Substitutions in a minibinder against a Dabb family protein

A phenylalanine, large and aromatic, lay on a mostly helical face of the target, a Dabb family protein from Myxococcia. Around it were leucines, alanines and threonines, along with charged glutamate and arginine side chains. A 91-residue minibinder met this face with its second and third helices. All structures were computed, and whether a substitution raised, lowered or preserved binding was likewise predicted rather than measured.

Target sequence: MIERVVLIKLKPEFATDEQRAAIAETTAATLPQAEGVRALRIGTPADARTRRDWDLCLQVVLDDVDAVERYRVDRVHRAYADEFLKPLMAKIHVFNFERFEAVAVS

Starting binder: MEYDEIMALAEKAARDYEKVAAEVEKVLKSGDKELFKEKKKEWLSRLRKIWRILRELIREMQNHPKASEDDRFFIIGAYFAATLKYLMVPA

In silico complex, binder last:
């Protein structure tokens, strides 16, 4: 199980609270339809230090690295990234992590 | 909601988007800043309505038994376009 983490800094002209909410809403309505998406979580900055560097965090759950590639080339994901997000973003960082399940031990 | 009803509403919303986008472009090309300021609120109101309709139709189409992949992609594409225009008109 892959946890794909995406950090997005928006251009200043699109980074109001209302605009972040609209972008998050549009993301939530569309990205779950891309191939292989098992779950999607979307975050906005919880504090000033985070807001300085980032406006949005996407957490996409996918089955494995092959599913990551099918998602990456999926037409819905491509349209989201290239047509919707790219005009709005200043920078983007993408990470794919293997999920590690914590057992209830310290 | 029935498949034909969803697609008819999506096609209407896409046509409404094209009308607003054409009006915005025409005024921008004219260079008439006063007309732009005068029309801006109307355009945003129309785009917000189009944006919210398309979001609802995406939800209706997502698991619809008659929906093709192309149908869903059409509605999603129109939704991206409307949302972008809504975000960029004030800027």
């Amino acid at each position: 199980m892959i946890e794909r983490v995406v950090l997005i800094k928006l251009k200043p002209e699109f980074a109001t609270d209302e605009q972040r909410a609209a972008i998050a809403e549009t993301t939530a309505a569309t990205l779950p339809q891309a191939e292989g998406v098992r779950a999607l979580r979307i975050g906005t900055p919880a504090d000033a230090r985070t807001r300085r560097d980032w406006d949005l965090c996407l957490q996409v759950v996918l089955d494995d690295v092959d599913a990551v590639e099918r998602y990456r080339v999926d037409r819905v994901h491509r349209a989201y990234a290239d047509e919707f997000l790219k005009p709005l973003m200043a920078k983007i960082h993408v990470f794919n992590f293997e999920r590690f399940e914590a057992v209830a031990v310290s | 909601m029935e498949y034909d009803e969803i697609m008819a509403l999506a096609e209407k919303a896409a046509r409404d988007y094209e009308k607003v986008a054409a009006e915005v472009e025409k005024v921008l090309k004219s260079g008439d800043k006063e007309l732009f300021k005068e029309k801006k609120k109307e355009w945003l109101s129309r785009l917000r309505k189009i944006w919210r309709i398309l979001r609802e139709l995406i939800r209706e189409m997502q698991n619809h038994p008659k929906a093709s992949e192309d149908d869903r992609f059409f509605i999603i594409g129109a939704y991206f376009a409307a949302t972008l225009k809504y975000l960029m008109v004030p800027a």

Each mutant was made from, and compared with, the best binder to that point, called the parent. Substitutions always refer to the binder.

The first mutant was I76L+L84A, in helix 3. Ile76 had rested against the target's Thr30, Gln33 and Val76, and Leu84 against its Leu88. The pair was worth a look, because it was predicted to impair binding severely. Leu76 kept only Thr30, Ala84 just grazed the target's Phe84, and binder Phe73 lost target Ala79. Reshaping one nonpolar side chain and shortening another probably loosened the fit, though their shares could not be separated.

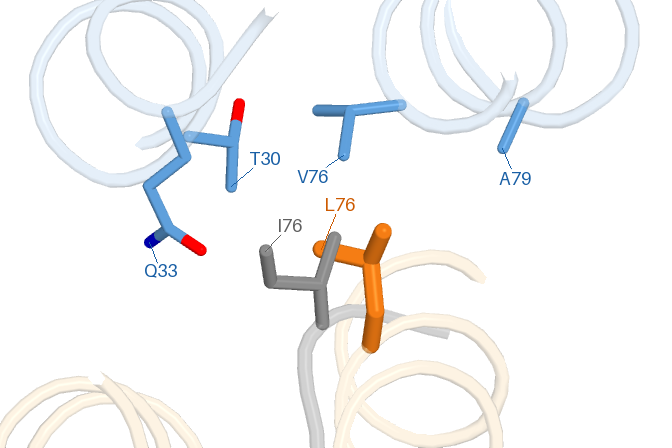
I76L near target Thr30, Gln33, Val76 and Ala79, with the old side chain gray, the new one orange and target residues blue. In every panel, a dashed line is a polar contact in that particular model; the text follows the consensus of the predictions, so the two can differ.

M88W+A91V altered the binder's C-terminal end, where Met88 had leaned on target Phe14 and Ala91 had brushed it. The mutant was predicted to associate about as readily as the parent. Trp88 hardly reached Phe14, while Val91 settled against it and the neighbouring Glu13, so a loss and a gain may have cancelled.

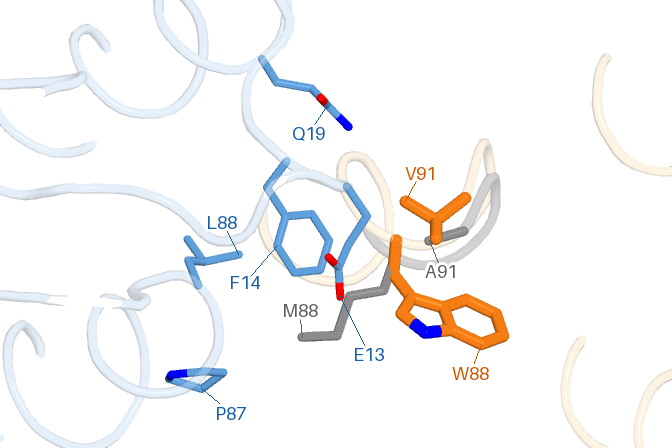
M88W+A91V with target Glu13, Phe14, Gln19, Pro87 and Leu88.

I58S replaced a helix 2 isoleucine that had lightly touched target Ala29, Thr30 and Gln33. Following this substitution, the binder was expected to hold about as tightly as before. Ser58 formed hydrogen bonds to Gln33 and the Ala29 backbone. Such bonds replace bonds to water, which may explain the lack of net gain.

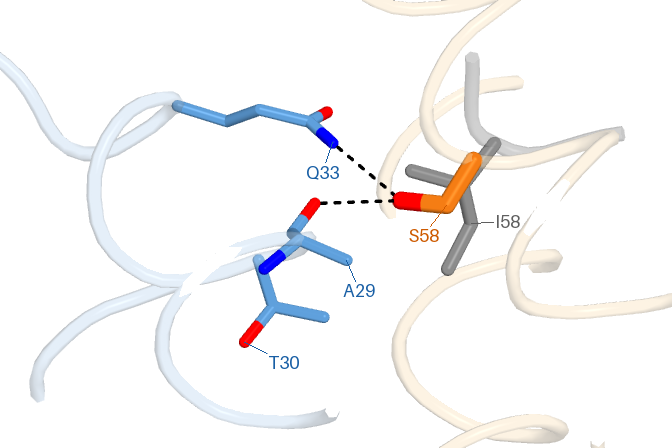
I58S with target Ala29, Thr30 and Gln33.

In Q62L+Y79G, Gln62 of helix 2 had lain against target Gln33, and Tyr79 of helix 3 had covered target Thr26, Ala29 and Thr30. This combination impaired predicted binding. Leu62 still met Gln33, but Gly79 had no lasting contact. Losing the ring was the likelier cause, especially as glycine also destabilizes helices.

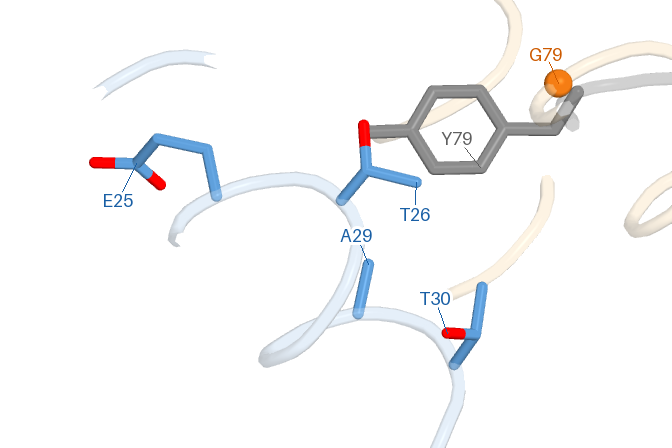
Y79G with target Glu25, Thr26, Ala29 and Thr30.

R72M changed a helix 3 arginine that had only skimmed target Gln33. The modelled mutant associated about as readily as its parent. Met72 skimmed the same residue, suggesting that the positive charge mattered little here.

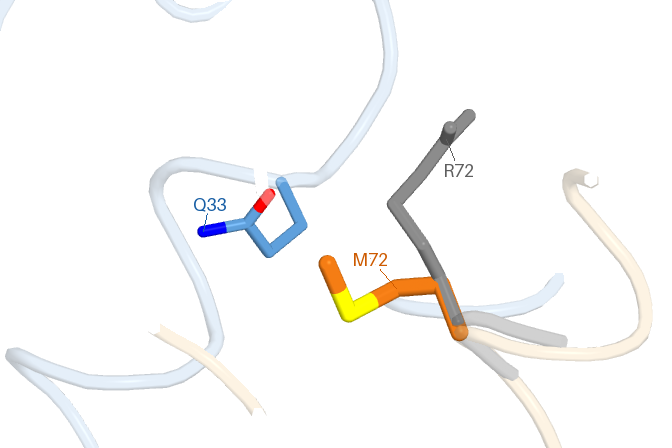
R72M beside target Gln33.

Q62S+Y79D returned to Gln62, beside target Gln33, and Tyr79, over target Thr26, Ala29 and Thr30. Afterwards the binder was predicted to bind far less tightly. It could not be placed reliably, so no new contacts could be read. Aspartate plausibly put a charge, costly to strip of water, where the ring had covered small uncharged residues, but Ser62 may have contributed.

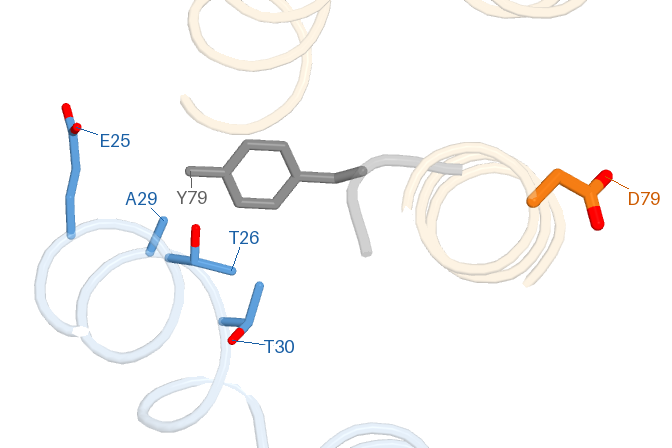
Y79D, laid onto the parent's pose, with target Glu25, Thr26, Ala29 and Thr30.

R48E+L84I changed Arg48 of helix 2, in glancing contact with target Glu18, and Leu84, which had rested on target Leu88. Together they reduced computed binding. Glu48 made no consistent contact, Ile84 met the target's Phe84 instead of Leu88, and binder Phe73 lost target Val76. Either charge repulsion from Glu18 or the different branching of isoleucine could have been responsible.

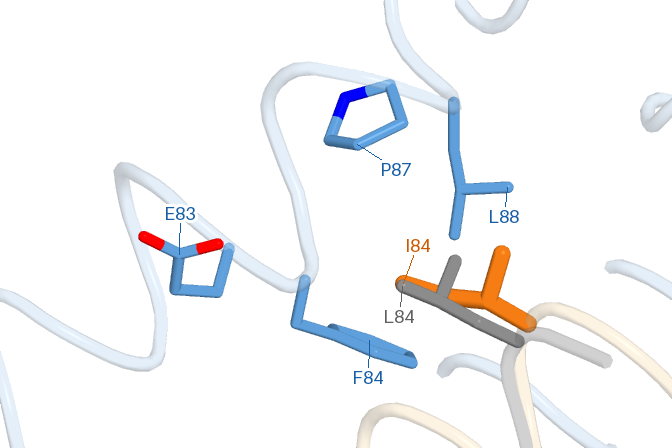
L84I with target Glu83, Phe84, Pro87 and Leu88.

T83F enlarged a helix 3 residue that had sat against target Thr26 and Phe84. This mutant was predicted to associate less readily than the parent. Phe83 kept both partners and added the target's Ala22, but binder Trp51, Arg55 and Leu87 lost their packing against target Ala22, Glu25 and Gln19, respectively. The ring apparently gained its contact by crowding its neighbours.

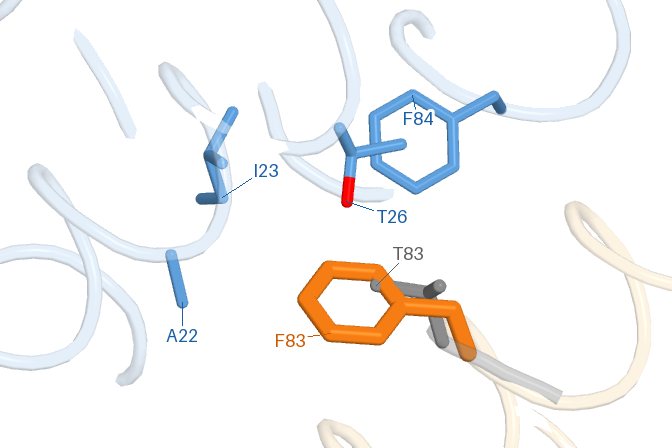
T83F with target Ala22, Ile23, Thr26 and Phe84.

A22E concerned the binder's own Ala22, in helix 1 and clear of the target. With this substitution, expected binding stayed about as tight. Glu22 was also out of contact, so its charge presumably had little to act on.

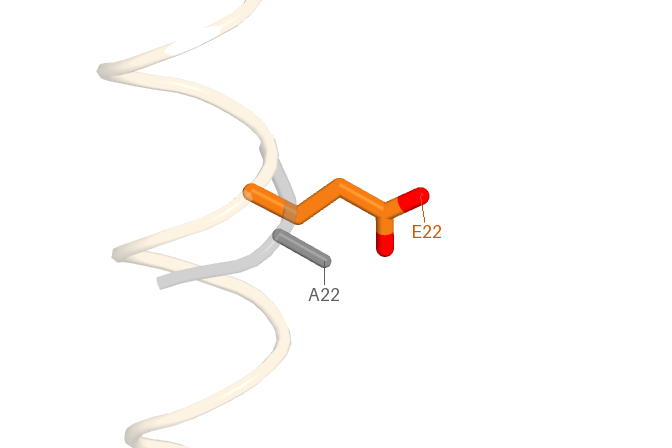
A22E, with no target residue near enough to draw.

I76H+F80A changed the middle of helix 3. Ile76 had met target Thr30, Gln33 and Val76, while Phe80 had spanned target Thr26, Thr30, Ala79, Tyr80 and Phe84. The pair sharply impaired predicted binding. His76 touched Gln33 and hydrogen-bonded to the Ala29 backbone, Ala80 retained only Phe84, and binder Tyr79 lost Thr30. A hydrogen bond was probably poor compensation for so much nonpolar packing.

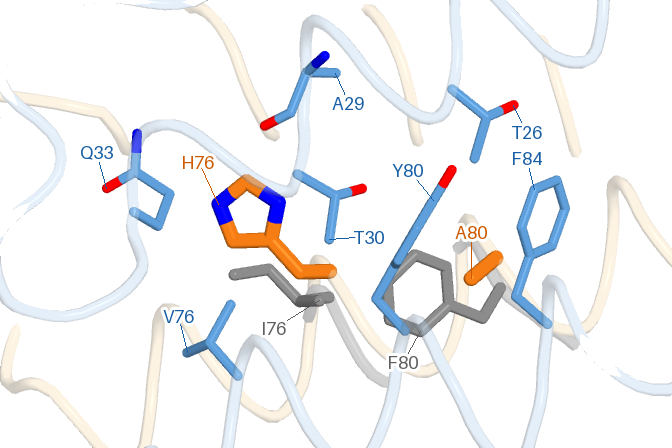
I76H+F80A with target Thr26, Ala29, Thr30, Gln33, Val76, Tyr80 and Phe84.

P90A replaced a proline at the end of helix 3 that had no regular contact with the target. The mutant was predicted to associate more readily, and it became the parent. Ala90 merely brushed target Gln19, but binder Leu87 and Ala91 now pressed against target Phe14. Proline lacks the amide hydrogen needed for helical hydrogen bonding, so alanine may have let the last turn settle against the target.

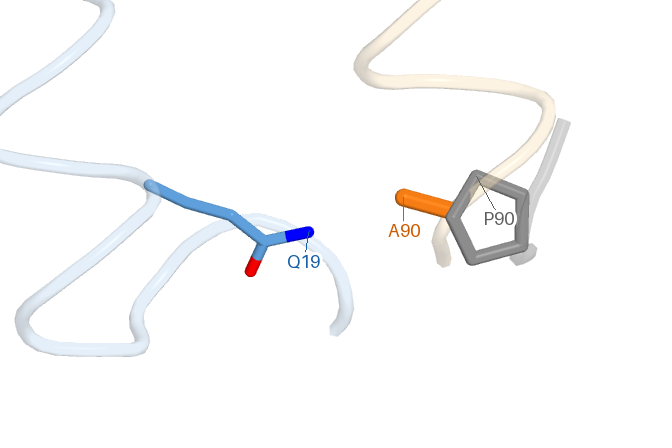
P90A beside target Gln19.

R72M+L84N altered Arg72, at the fringe of target Gln33, and Leu84, which in this parent lay against target Pro87 and Leu88. The resulting binder was expected to bind less tightly. Met72 still grazed Gln33, while Asn84 exchanged the leucine's packing for a hydrogen bond to the backbone of target Phe84. Since R72M alone had been neutral in the earlier parent, the likely cause was a polar amide facing a nonpolar patch.

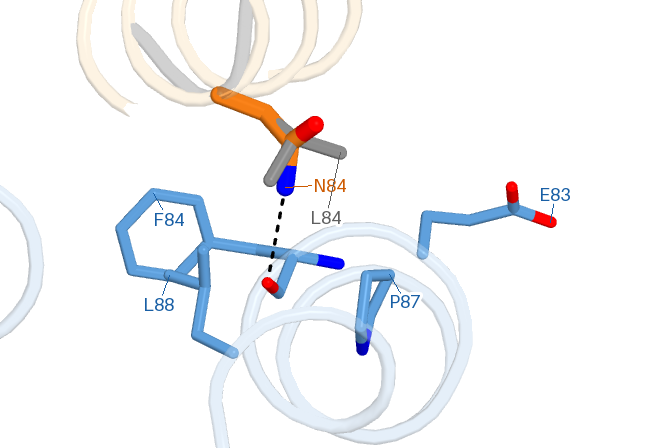
L84N with target Glu83, Phe84, Pro87 and Leu88.

W51R+F80L replaced two aromatics. Trp51 of helix 2 had rested on the target's Ala22, and Phe80 on its Thr26, Thr30, Ala79, Tyr80 and Phe84. The pair improved predicted binding and was carried forward in the new parent. Arg51 formed a salt bridge with target Glu25, already a partner of binder Arg55, and Leu80 kept all the phenylalanine's contacts except Thr26. The added charge pairing, an easier fit for leucine, or both could explain the gain.

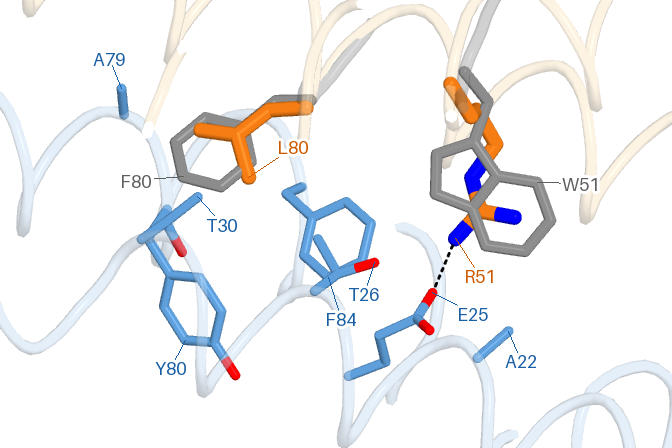
W51R+F80L with target Ala22, Glu25, Thr26, Thr30, Ala79, Tyr80 and Phe84.

In F73Q+L80M, Phe73 of helix 3 had covered target Arg75, Val76 and Ala79, and Leu80 had met target Thr30, Ala79, Tyr80 and Phe84. In the computation, this mutant associated less readily than its parent. Gln73 gained a hydrogen bond to the Arg75 backbone but lost Ala79. Met80 kept the leucine's partners, although binder Leu87 lost target Phe84. The missing ring may have mattered, as may the greater flexibility of methionine.

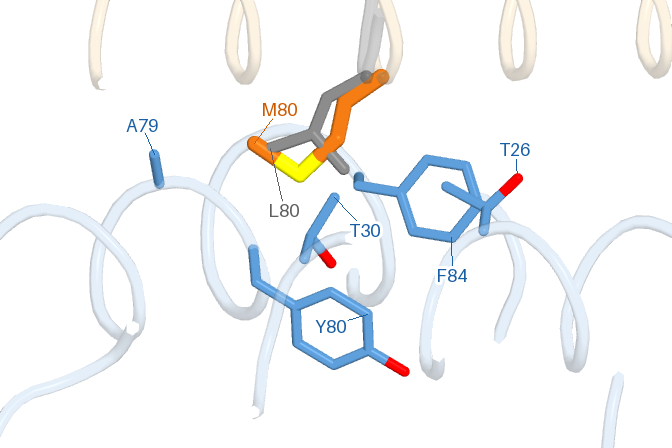
L80M with target Thr26, Thr30, Ala79, Tyr80 and Phe84.

Q62K+R72Q changed two neighbours of target Gln33, which Gln62 had touched firmly and Arg72 faintly. Following these substitutions, the binder was predicted to hold about as tightly as the parent. Lys62 lost the contact and Gln72 kept a faint one, suggesting that this edge contributed little.

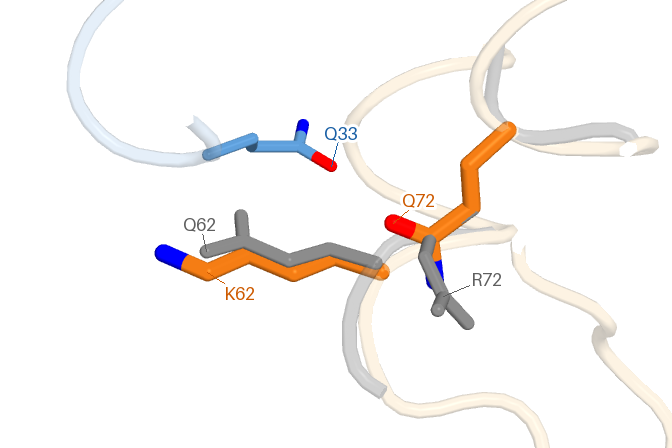
Q62K+R72Q around target Gln33.

G77D added a charged side chain to helix 3, at a glycine that had made no persistent contact with the target. It drastically impaired modelled binding. Asp77 found no target partner either, yet the binder moved to a different position on the target. The contacts did not explain this, though there may have been too little room for aspartate among the surrounding side chains.

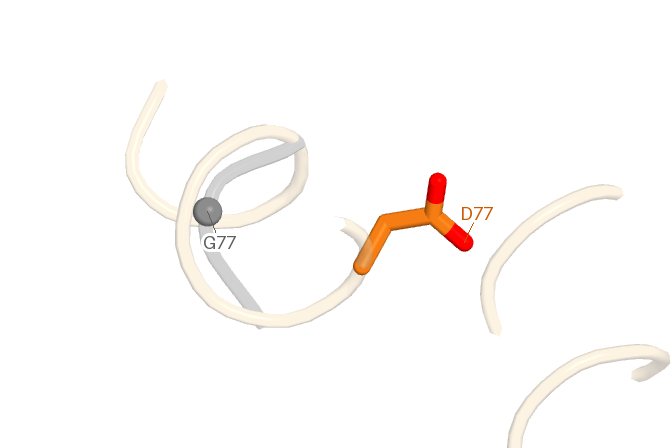
G77D, with the old binder laid onto the new pose and no target residue near enough to draw.

E2S+Q62K combined a change at Glu2, in the N-terminal loop and off the interface, with one at Gln62, against target Gln33. The mutant was expected to associate about as readily as the parent. Ser2 stayed off the target, and this time Lys62 did rest against Gln33. Similar outcomes with and without that contact suggested it was dispensable.

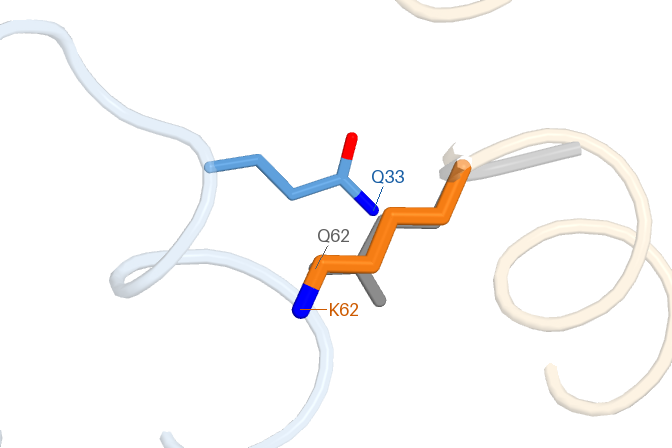
Q62K beside target Gln33.

Y17F removed a hydroxyl from a helix 1 tyrosine that had not engaged the target. Afterwards, predicted binding was about as tight as before. Phe17 also stayed out of the interface and presumably preserved the ring's role within the binder.

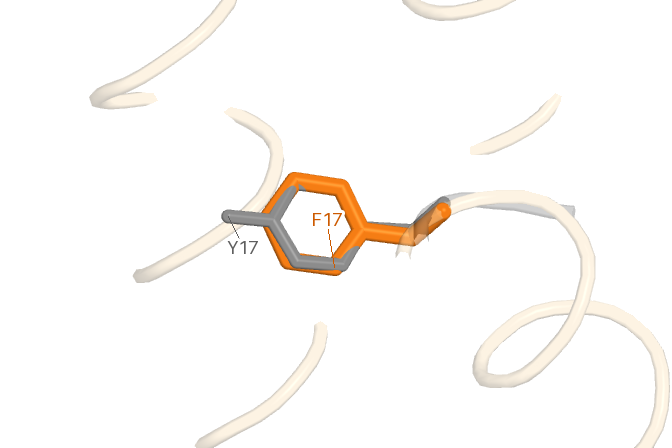
Y17F, with no target residue near enough to draw.

The best design overall was therefore W51R+F80L+P90A. It had a confidently modelled interface and was predicted to bind far better than the starting binder.

Final binder: MEYDEIMALAEKAARDYEKVAAEVEKVLKSGDKELFKEKKKEWLSRLRKIRRILRELIREMQNHPKASEDDRFFIIGAYLAATLKYLMVAA

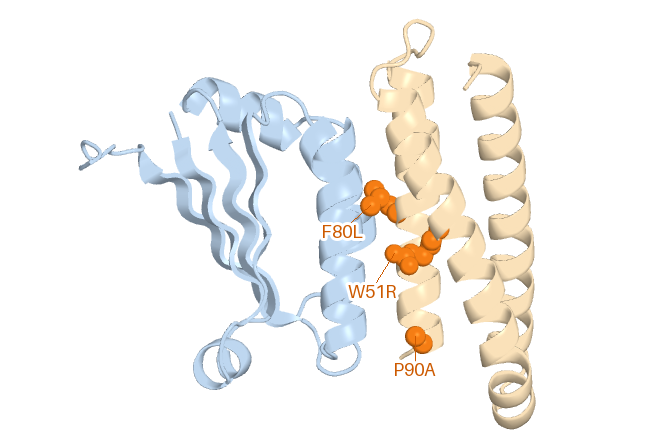
The final complex, with the target pale blue, the binder pale orange and the side chains changed by W51R+F80L+P90A as orange spheres.

The predictions favored a largely nonpolar stripe along binder helix 3, although much of the evidence came from paired substitutions. Phe73 and Ile76 covered the target's Val76, Tyr79 supplied a ring over its Thr26, Ala29 and Thr30, and Leu80 lay against its Tyr80 and Phe84. Binder position 83 suited a small residue such as threonine, and position 84 suited leucine, facing target Pro87 and Leu88. Binder Leu87, Met88 and Ala91 gathered around target Phe14, apparently helped by alanine in place of proline at position 90.

Beside this stripe, the favored design matched opposite charges, with binder Arg51 and Arg55 on target Glu25 and binder Asp70 on target Arg75, though no mutant isolated those salt bridges. Binder positions 58, 62 and 72 tolerated the changes seen in the neutral mutants, as did the helix 1 sites tested. The predictions argued against a bulky ring at position 83, aspartate in place of Gly77, and trading the nonpolar packing at positions 73, 76, 79, 80 or 84 for very small or polar side chains, even ones that made a new hydrogen bond.